The target is 30S ribosomal protein S6e from Halorhabdus.

Target sequence: MADFTVAVADPEAGDTYQVEVEGQDANRFVGRELGDEVDGGAVGLDGFTLELTGGSDDAGRPLRADVRGTDLKSILLEGGTGFNPERDGQRKRVTVRGREVSDMVRQLNVRIAEYGDGDVDELLGAE

Starting nanobody, numbered sequentially along its chain: QVQLVESGGGLVQAGGSLRLSCAASGSISRRYQAGWYRQAPGKQRELVATILSSGTTNYADSVKGRFTISRDNAKNTVYLQMNSLKPEDTAVYYCRHMQVLGKILRLYWGQGTQVTVSS

The predicted pose of the binder on its target:
């Protein structure tokens, strides 16, 4: 059974909200890949559209858009998600997870891609 | 945790009225948003009405003027008054809370109550 903490970025307001989802709401994310759109109703934003931008599993290993599937892969990175080089040309072998959301994922990052009716602050109950 | 229990559903003739109640129990946030959703057989669950912590309400076009959402914070109960019911209002009605717990928002759903409107 999938259970996620979803970080919802609102790029127009510059705010981020944390929403815990489970059950049918969580299942709307399972099988989606980074870059896919998801109905905002899954996090309480009825009428909005979200875009999956990232995520991580229980051990903090990130999902990477350039890695297919749901499984861990050990890859050699020059930079980007999972590796910030300390010097030009530095490479490091790191373990990452494929881009497809599964029940191994614990945190998802999304942004609002299409706005619906209403103020995000009011809809999500922040402050 | 939070449990939501819907009541007030049943069988009613077209043109009739029903009042749904959603009683919340457990560790309920003082600031929460609530809503009513419905799902007819073979259809996706759809929004019916919402009430924000500010008291602001919103309604689906199909129910505007006929349904009213309200809240009694002292009883932690949310209501849906449904008037001028039509057969197309037949569905299972679900209550949803969105509550702030620390810095995290959580969605809670009731088990649903059946509303059947006969012609």
């Amino acid at each position: 059974m999938a259970d996620f903490t979803v970080a919802v970025a609102d790029p127009e307001a510059g705010d981020t909200y944390q929403v815990e989802v489970e059950g049918q709401d969580a299942n709307r994310f399972v099988g989606r890949e980074l870059g896919d759109e998801v109905d905002g109703g899954a996090v309480g934003l009825d009428g909005f559209t979200l875009e999956l931008t990232g995520g991580s599993d229980d051990a903090g290993r990130p999902l990477r858009a350039d890695v297919r599937g749901t499984d861990l892969k050990s890859i050699l990175l020059e930079g980007g998600t999972g590796f910030n080089p300390e010097r030009d040309g530095q490479r490091k072998r790191v373990t990452v997870r494929g881009r497809e959301v599964s029940d191994m994922v614990r945190q998802l990052n999304v942004r609002i891609a299409e706005y619906g009716d209403g103020d995000v602050d009011e809809l999500l109950g922040a402050e | 945790q939070v449990q939501l229990v819907e009541s007030g559903g049943g069988l009613v003739q077209a043109g009739g009225s029903l009042r749904l109640s959603c009683a919340a129990s457990g560790s309920i946030s003082r600031r929460y948003q609530a809503g009513w959703y419905r799902q007819a057989p073979g259809k996706q669950r759809e929004l019916v009405a919402t009430i924000l912590s500010s008291g602001t309400t919103n309604y689906a076009d199909s129910v505007k003027g006929r349904f009213t959402i309200s809240r009694d914070n002292a009883k932690n109960t949310v209501y849906l008054q449904m008037n001028s019911l039509k057969p197309e209002d037949t569905a299972v009605y679900y209550c949803r809370h969105m509550q702030v717990l620390g810095k995290i928002l959580r969605l809670y759903w009731g088990q649903g109550t059946q509303v059947t409107v006969s012609s």

Nothing here is measured in the lab: the structures are predicted, and each effect is judged by how the model scores the interface.

## Variant 1: L105P and L107K

In CDR3, L105 makes backbone hydrogen bonds with target Q18 and E20 and touches V19 and L124, while L107 rests against target V43. With proline and lysine in their places, predicted affinity falls sharply. No reliable pose emerges. Proline lacks the amide hydrogen for strand pairing and lysine brings charge to a nonpolar contact, so either could be responsible.

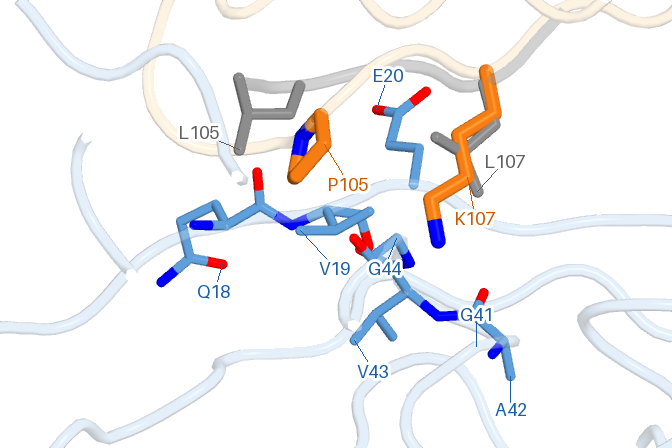
L105P and L107K laid onto the earlier pose near target Q18–E20 and G41–G44, with old side chains gray, new ones orange and target residues blue. Dashes in these pictures mark polar contacts in a single prediction; some don't hold up in repeat predictions, and the text doesn't count them.

## Variant 2: L52F and V100T

L52 in CDR2 lies against target E122 and L123, and V100 in CDR3 grazes target L124 and G125. The variant is inferior by the score. Both new residues keep the same neighbors, so the contacts do not explain the loss.

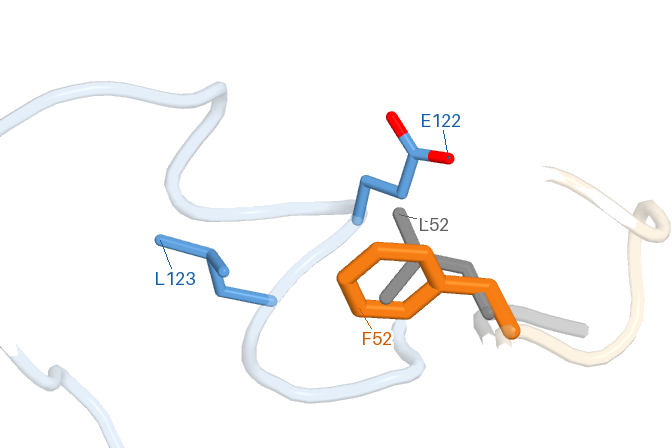
L52F beside target E122 and L123.

## Variant 3: L52A

This mutation shortens the same leucine facing target E122 and L123. It is predicted to weaken binding. A52 reaches only E122, and although binder R31 gains a salt bridge to target E127, losing the hydrophobic contact with L123 probably matters more.

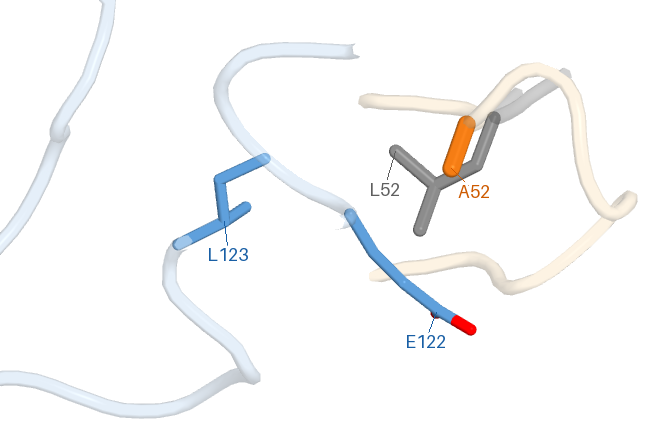
L52A beside target E122 and L123.

## Variant 4: N58M and L105I

N58 in CDR2 has no stable partner, whereas L105 pairs with the target strand and touches its V19 and L124. Predicted affinity rises, and both mutations enter the working design. M58 meets target L123. I105 keeps the leucine's contacts and adds target Y17, while binder L107 picks up target V19. Broader hydrophobic contact is the likely benefit, though the mutations' contributions cannot be separated.

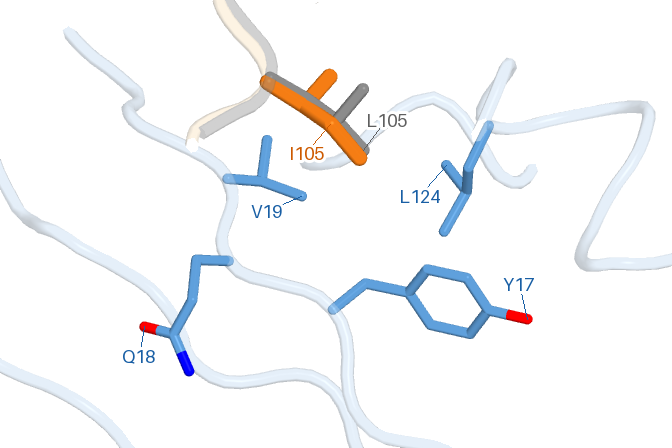
L105I among target Y17, Q18, V19 and L124.

## Variant 5: R31F and S54K

R31 in CDR1 lies along target E127 and hydrogen-bonds to its backbone; S54 in CDR2 hydrogen-bonds to target E122. The score is essentially unchanged, and neither mutation is kept. F31 finds no lasting contact, and K54 only brushes E122. Gains elsewhere may compensate, including hydrogen bonds from binder Q33 and R96 to the backbone of target G44 and G41, respectively.

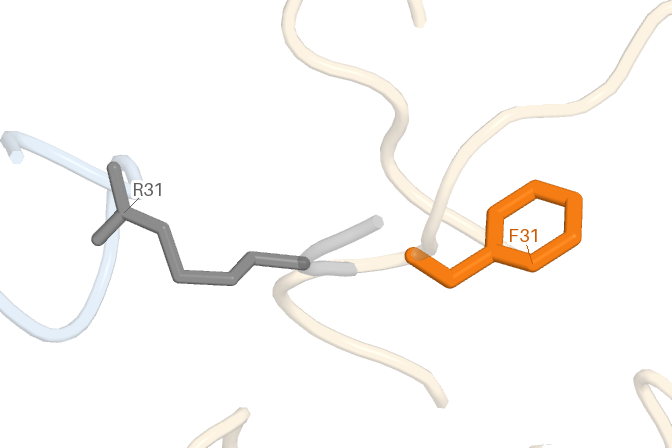
R31F with the old binder laid onto the new pose and no target residue near enough to draw.

## Variant 6: L107M

L107 now sits against target V19 and V43. Methionine here is predicted to strengthen binding and joins the working design. It touches target V21, D25 and V43, suggesting that a flexible, unbranched chain fits this partly nonpolar patch better. Contacts also shift elsewhere, with binder M58 reaching target D117 and binder V100 reaching target A126.

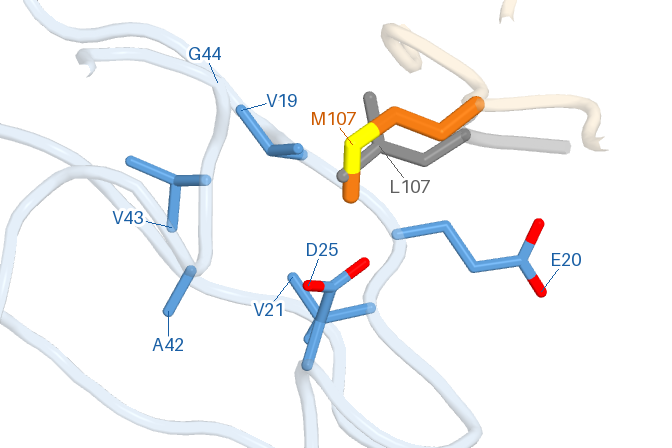
L107M near target V19, V21, D25 and V43.

## Variant 7: R31Y and I105F

R31 holds the backbone of target E127, and the I105 side chain nestles among target Y17, V19 and L124. This variant is far inferior by the score. Y31 loses E127, while F105 retains the strand pairing and extends to target G125 and A126. Since an aromatic residue at 31 is tolerated in variant 5, excess bulk at 105 is the likelier cause, despite its added contacts.

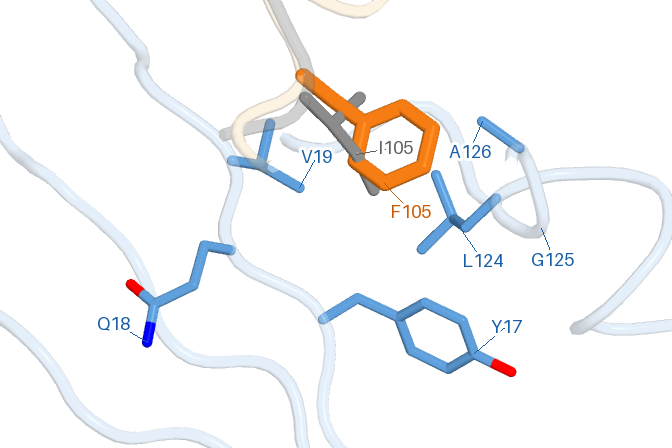
I105F among target Y17–V19 and L124–A126.

## Variant 8: Q33V and L101E

Q33 in CDR1 hydrogen-bonds to the backbone of target L123; L101 in CDR3 has no consistent contact. The pair is superior by the score and is carried forward. V33 only skims target E122 through G125, E101 finds no partner, and binder R106 loses its salt bridge to target E20. These contacts leave the improvement unexplained.

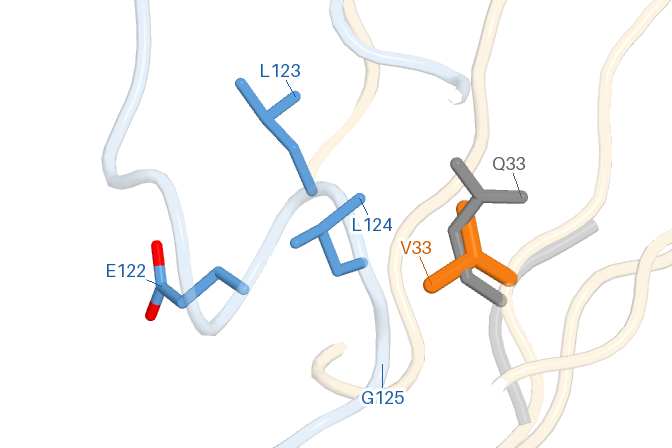
Q33V beside target E122–G125.

## Variant 9: V100Y and R106L

In CDR3, V100 touches target A126, and R106 now just grazes target E20. Predicted affinity holds level, so the working design stands. Y100 covers target G125 and A126, and L106 leans on E20, but binder M98 loses target G44. The gains and the loss may cancel.

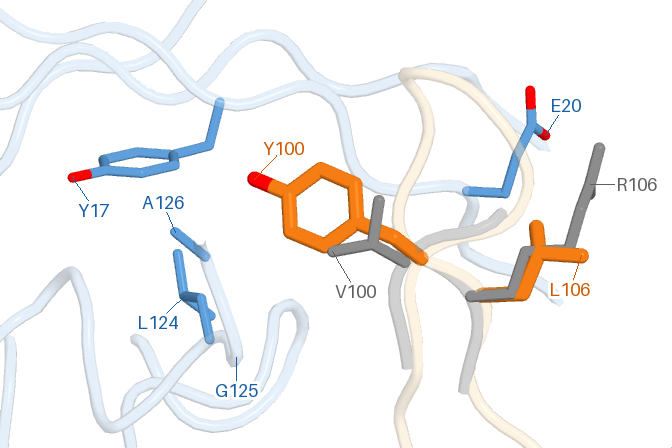
V100Y and R106L with target Y17, E20 and L124–A126.

## Variant 10: A34G and V100T

A34 in CDR1 makes no regular contact with the target, while V100 meets its A126. The score hardly moves, and neither mutation is retained. T100 hydrogen-bonds to the backbone of target G125 and touches E127, which binder R31 releases. This looks like an even trade along the target's tail.

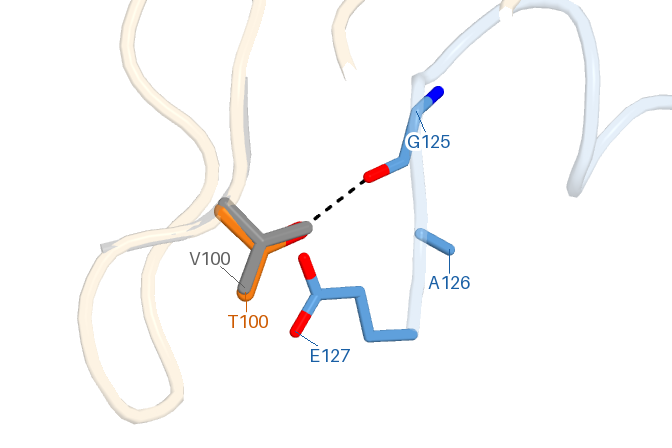
V100T beside target G125, A126 and E127.

## Variant 11: L52K and K103S

L52 rests on target E122 and L123, and K103 in CDR3 lightly touches target Q18. Together the mutations are predicted to weaken binding. K52 forms a salt bridge with E122 but gives up L123, while S103 stays marginal. As with alanine, the lost nonpolar contact is the probable cost, and the charge pair does not appear to repay it.

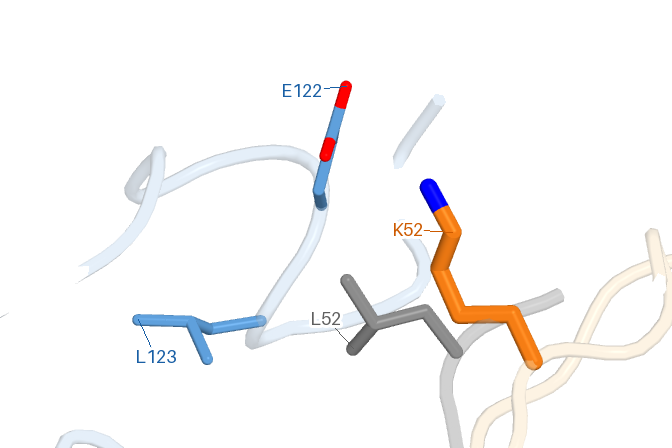
L52K beside target E122 and L123.

## Variant 12: V100T and K103G

V100 contacts target A126, and K103 lies at the edge of target Q18. Predicted binding is much the same, leaving the working design in place. T100 again bonds to the backbone of target G125 and takes over E127 from binder R31. G103 still skims Q18, suggesting that the lysine side chain contributes little.

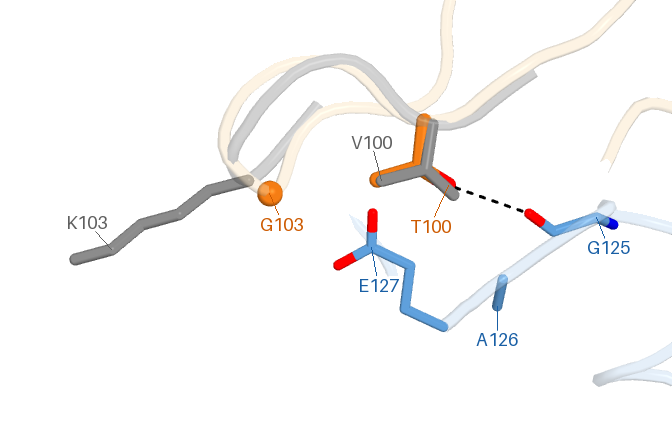
V100T and K103G, with target G125, A126 and E127.

## Variant 13: R31K

R31 lies against the target's terminal E127, and lysine preserves its charge. The variant ties with the working design by the score and is not adopted. K31 scarcely reaches E127, so that contact is probably dispensable.

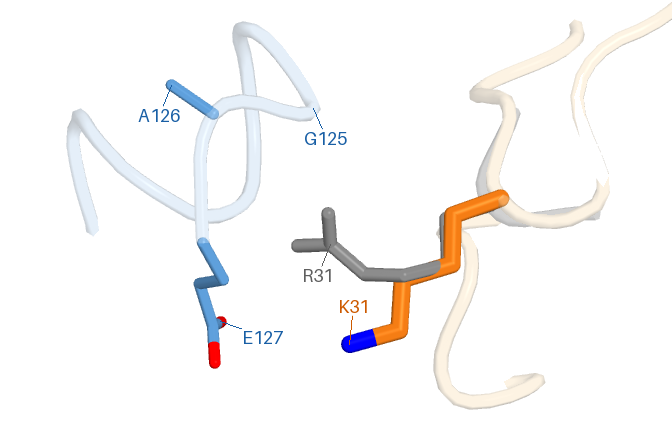
R31K near target G125, A126 and E127.

## Variant 14: L52Y and I104T

L52 covers target E122 and L123, while I104 in CDR3 spans target Q18 and E20. Predicted affinity falls. Y52 keeps both neighbors, but T104 loses E20 and binder V100 loses target A126. Either mutation could be at fault, although the phenylalanine variant also suggests that a ring fits poorly at 52.

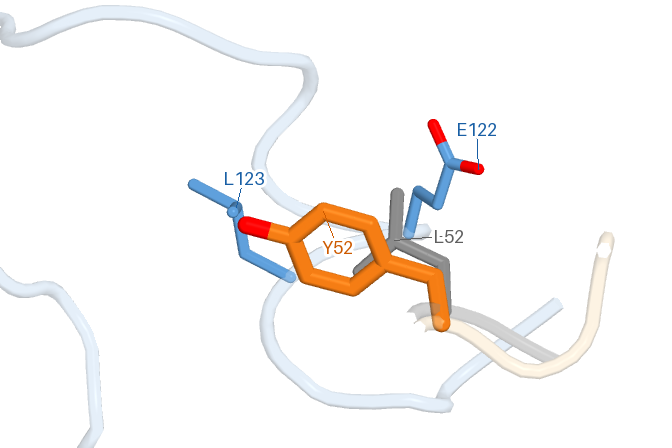
L52Y beside target E122 and L123.

## Variant 15: R31A and M107E

In the working design, R31 touches target E127 and M107 touches target V43. The mutations are predicted to weaken binding greatly, and the model cannot place the binder with confidence. Position 31 tolerates other changes, so suspicion falls on E107, which would put a negative charge against nonpolar V43 and near target D25.

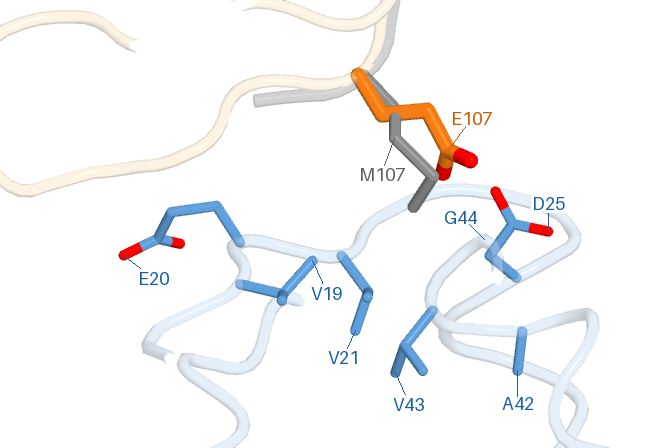
M107E laid onto the earlier pose near target V19–V21, D25 and A42–G44.

## Variant 16: R96K and I104F

R96 in CDR3 forms a salt bridge with target D46, and I104 lies across target Q18 and E20. There is no appreciable change in predicted affinity, and neither mutation is kept. K96 only brushes target G44 and D46, whereas F104 keeps its partners and adds target T5. The larger surface may offset the lost salt bridge, or both changes may matter little.

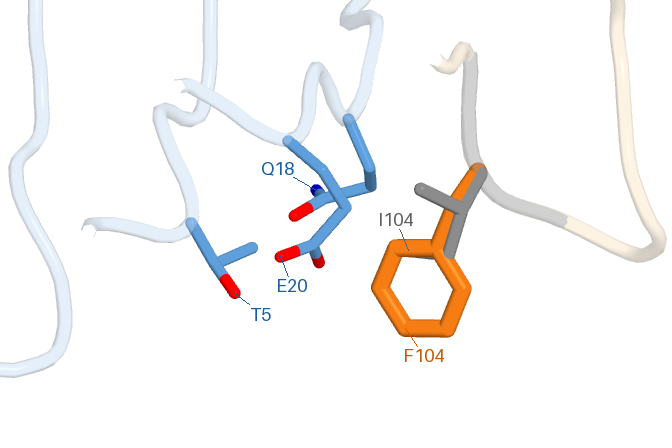
I104F beside target T5, Q18 and E20.

## The final design

The best design carries Q33V, N58M, L101E, L105I and L107M. It is far superior to the start by the score, and its interface is predicted with confidence.

Final sequence: QVQLVESGGGLVQAGGSLRLSCAASGSISRRYVAGWYRQAPGKQRELVATILSSGTTMYADSVKGRFTISRDNAKNTVYLQMNSLKPEDTAVYYCRHMQVEGKIIRMYWGQGTQVTVSS

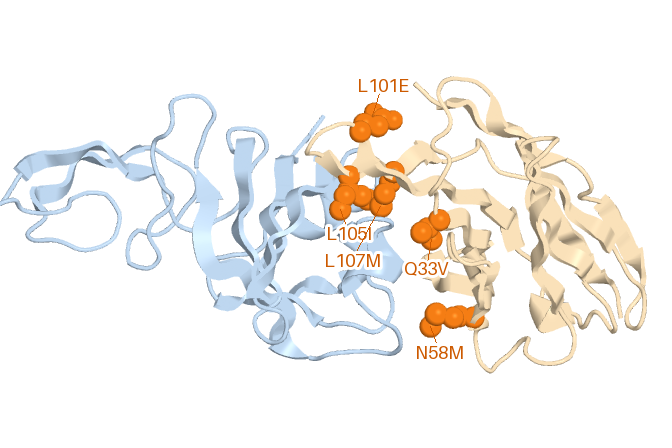
The final complex, with the target pale blue, the binder pale orange and side chains that differ from the start as orange spheres.

## What this target wants

The predictions favor a CDR3 whose backbone pairs with target Q18 and E20, supported by medium-sized hydrophobic side chains: isoleucine at 105 against target Y17, V19 and L124, and methionine at 107 against target V43. In CDR2, leucine at 52 fares best against target E122 and L123; every variant with a smaller, aromatic or charged replacement is inferior. Binder M58, V33 and E101 belong to favored pairs, but their individual worth is unknown.

Around this core, binder Y37, L47 and R96 surround target D46, binder M98 touches target G44 and L124, and binder R45 and W109 make polar contacts with target D25. Of these positions only 96 is tested. Binder positions 31, 100 and 103 appear permissive, and added contacts with the target's tail bring no clear predicted gain by themselves.

The changes most worth avoiding are proline or a bulky ring at 105 and either charge at 107. Each is tested only alongside another mutation, but they accompany the largest falls in predicted affinity.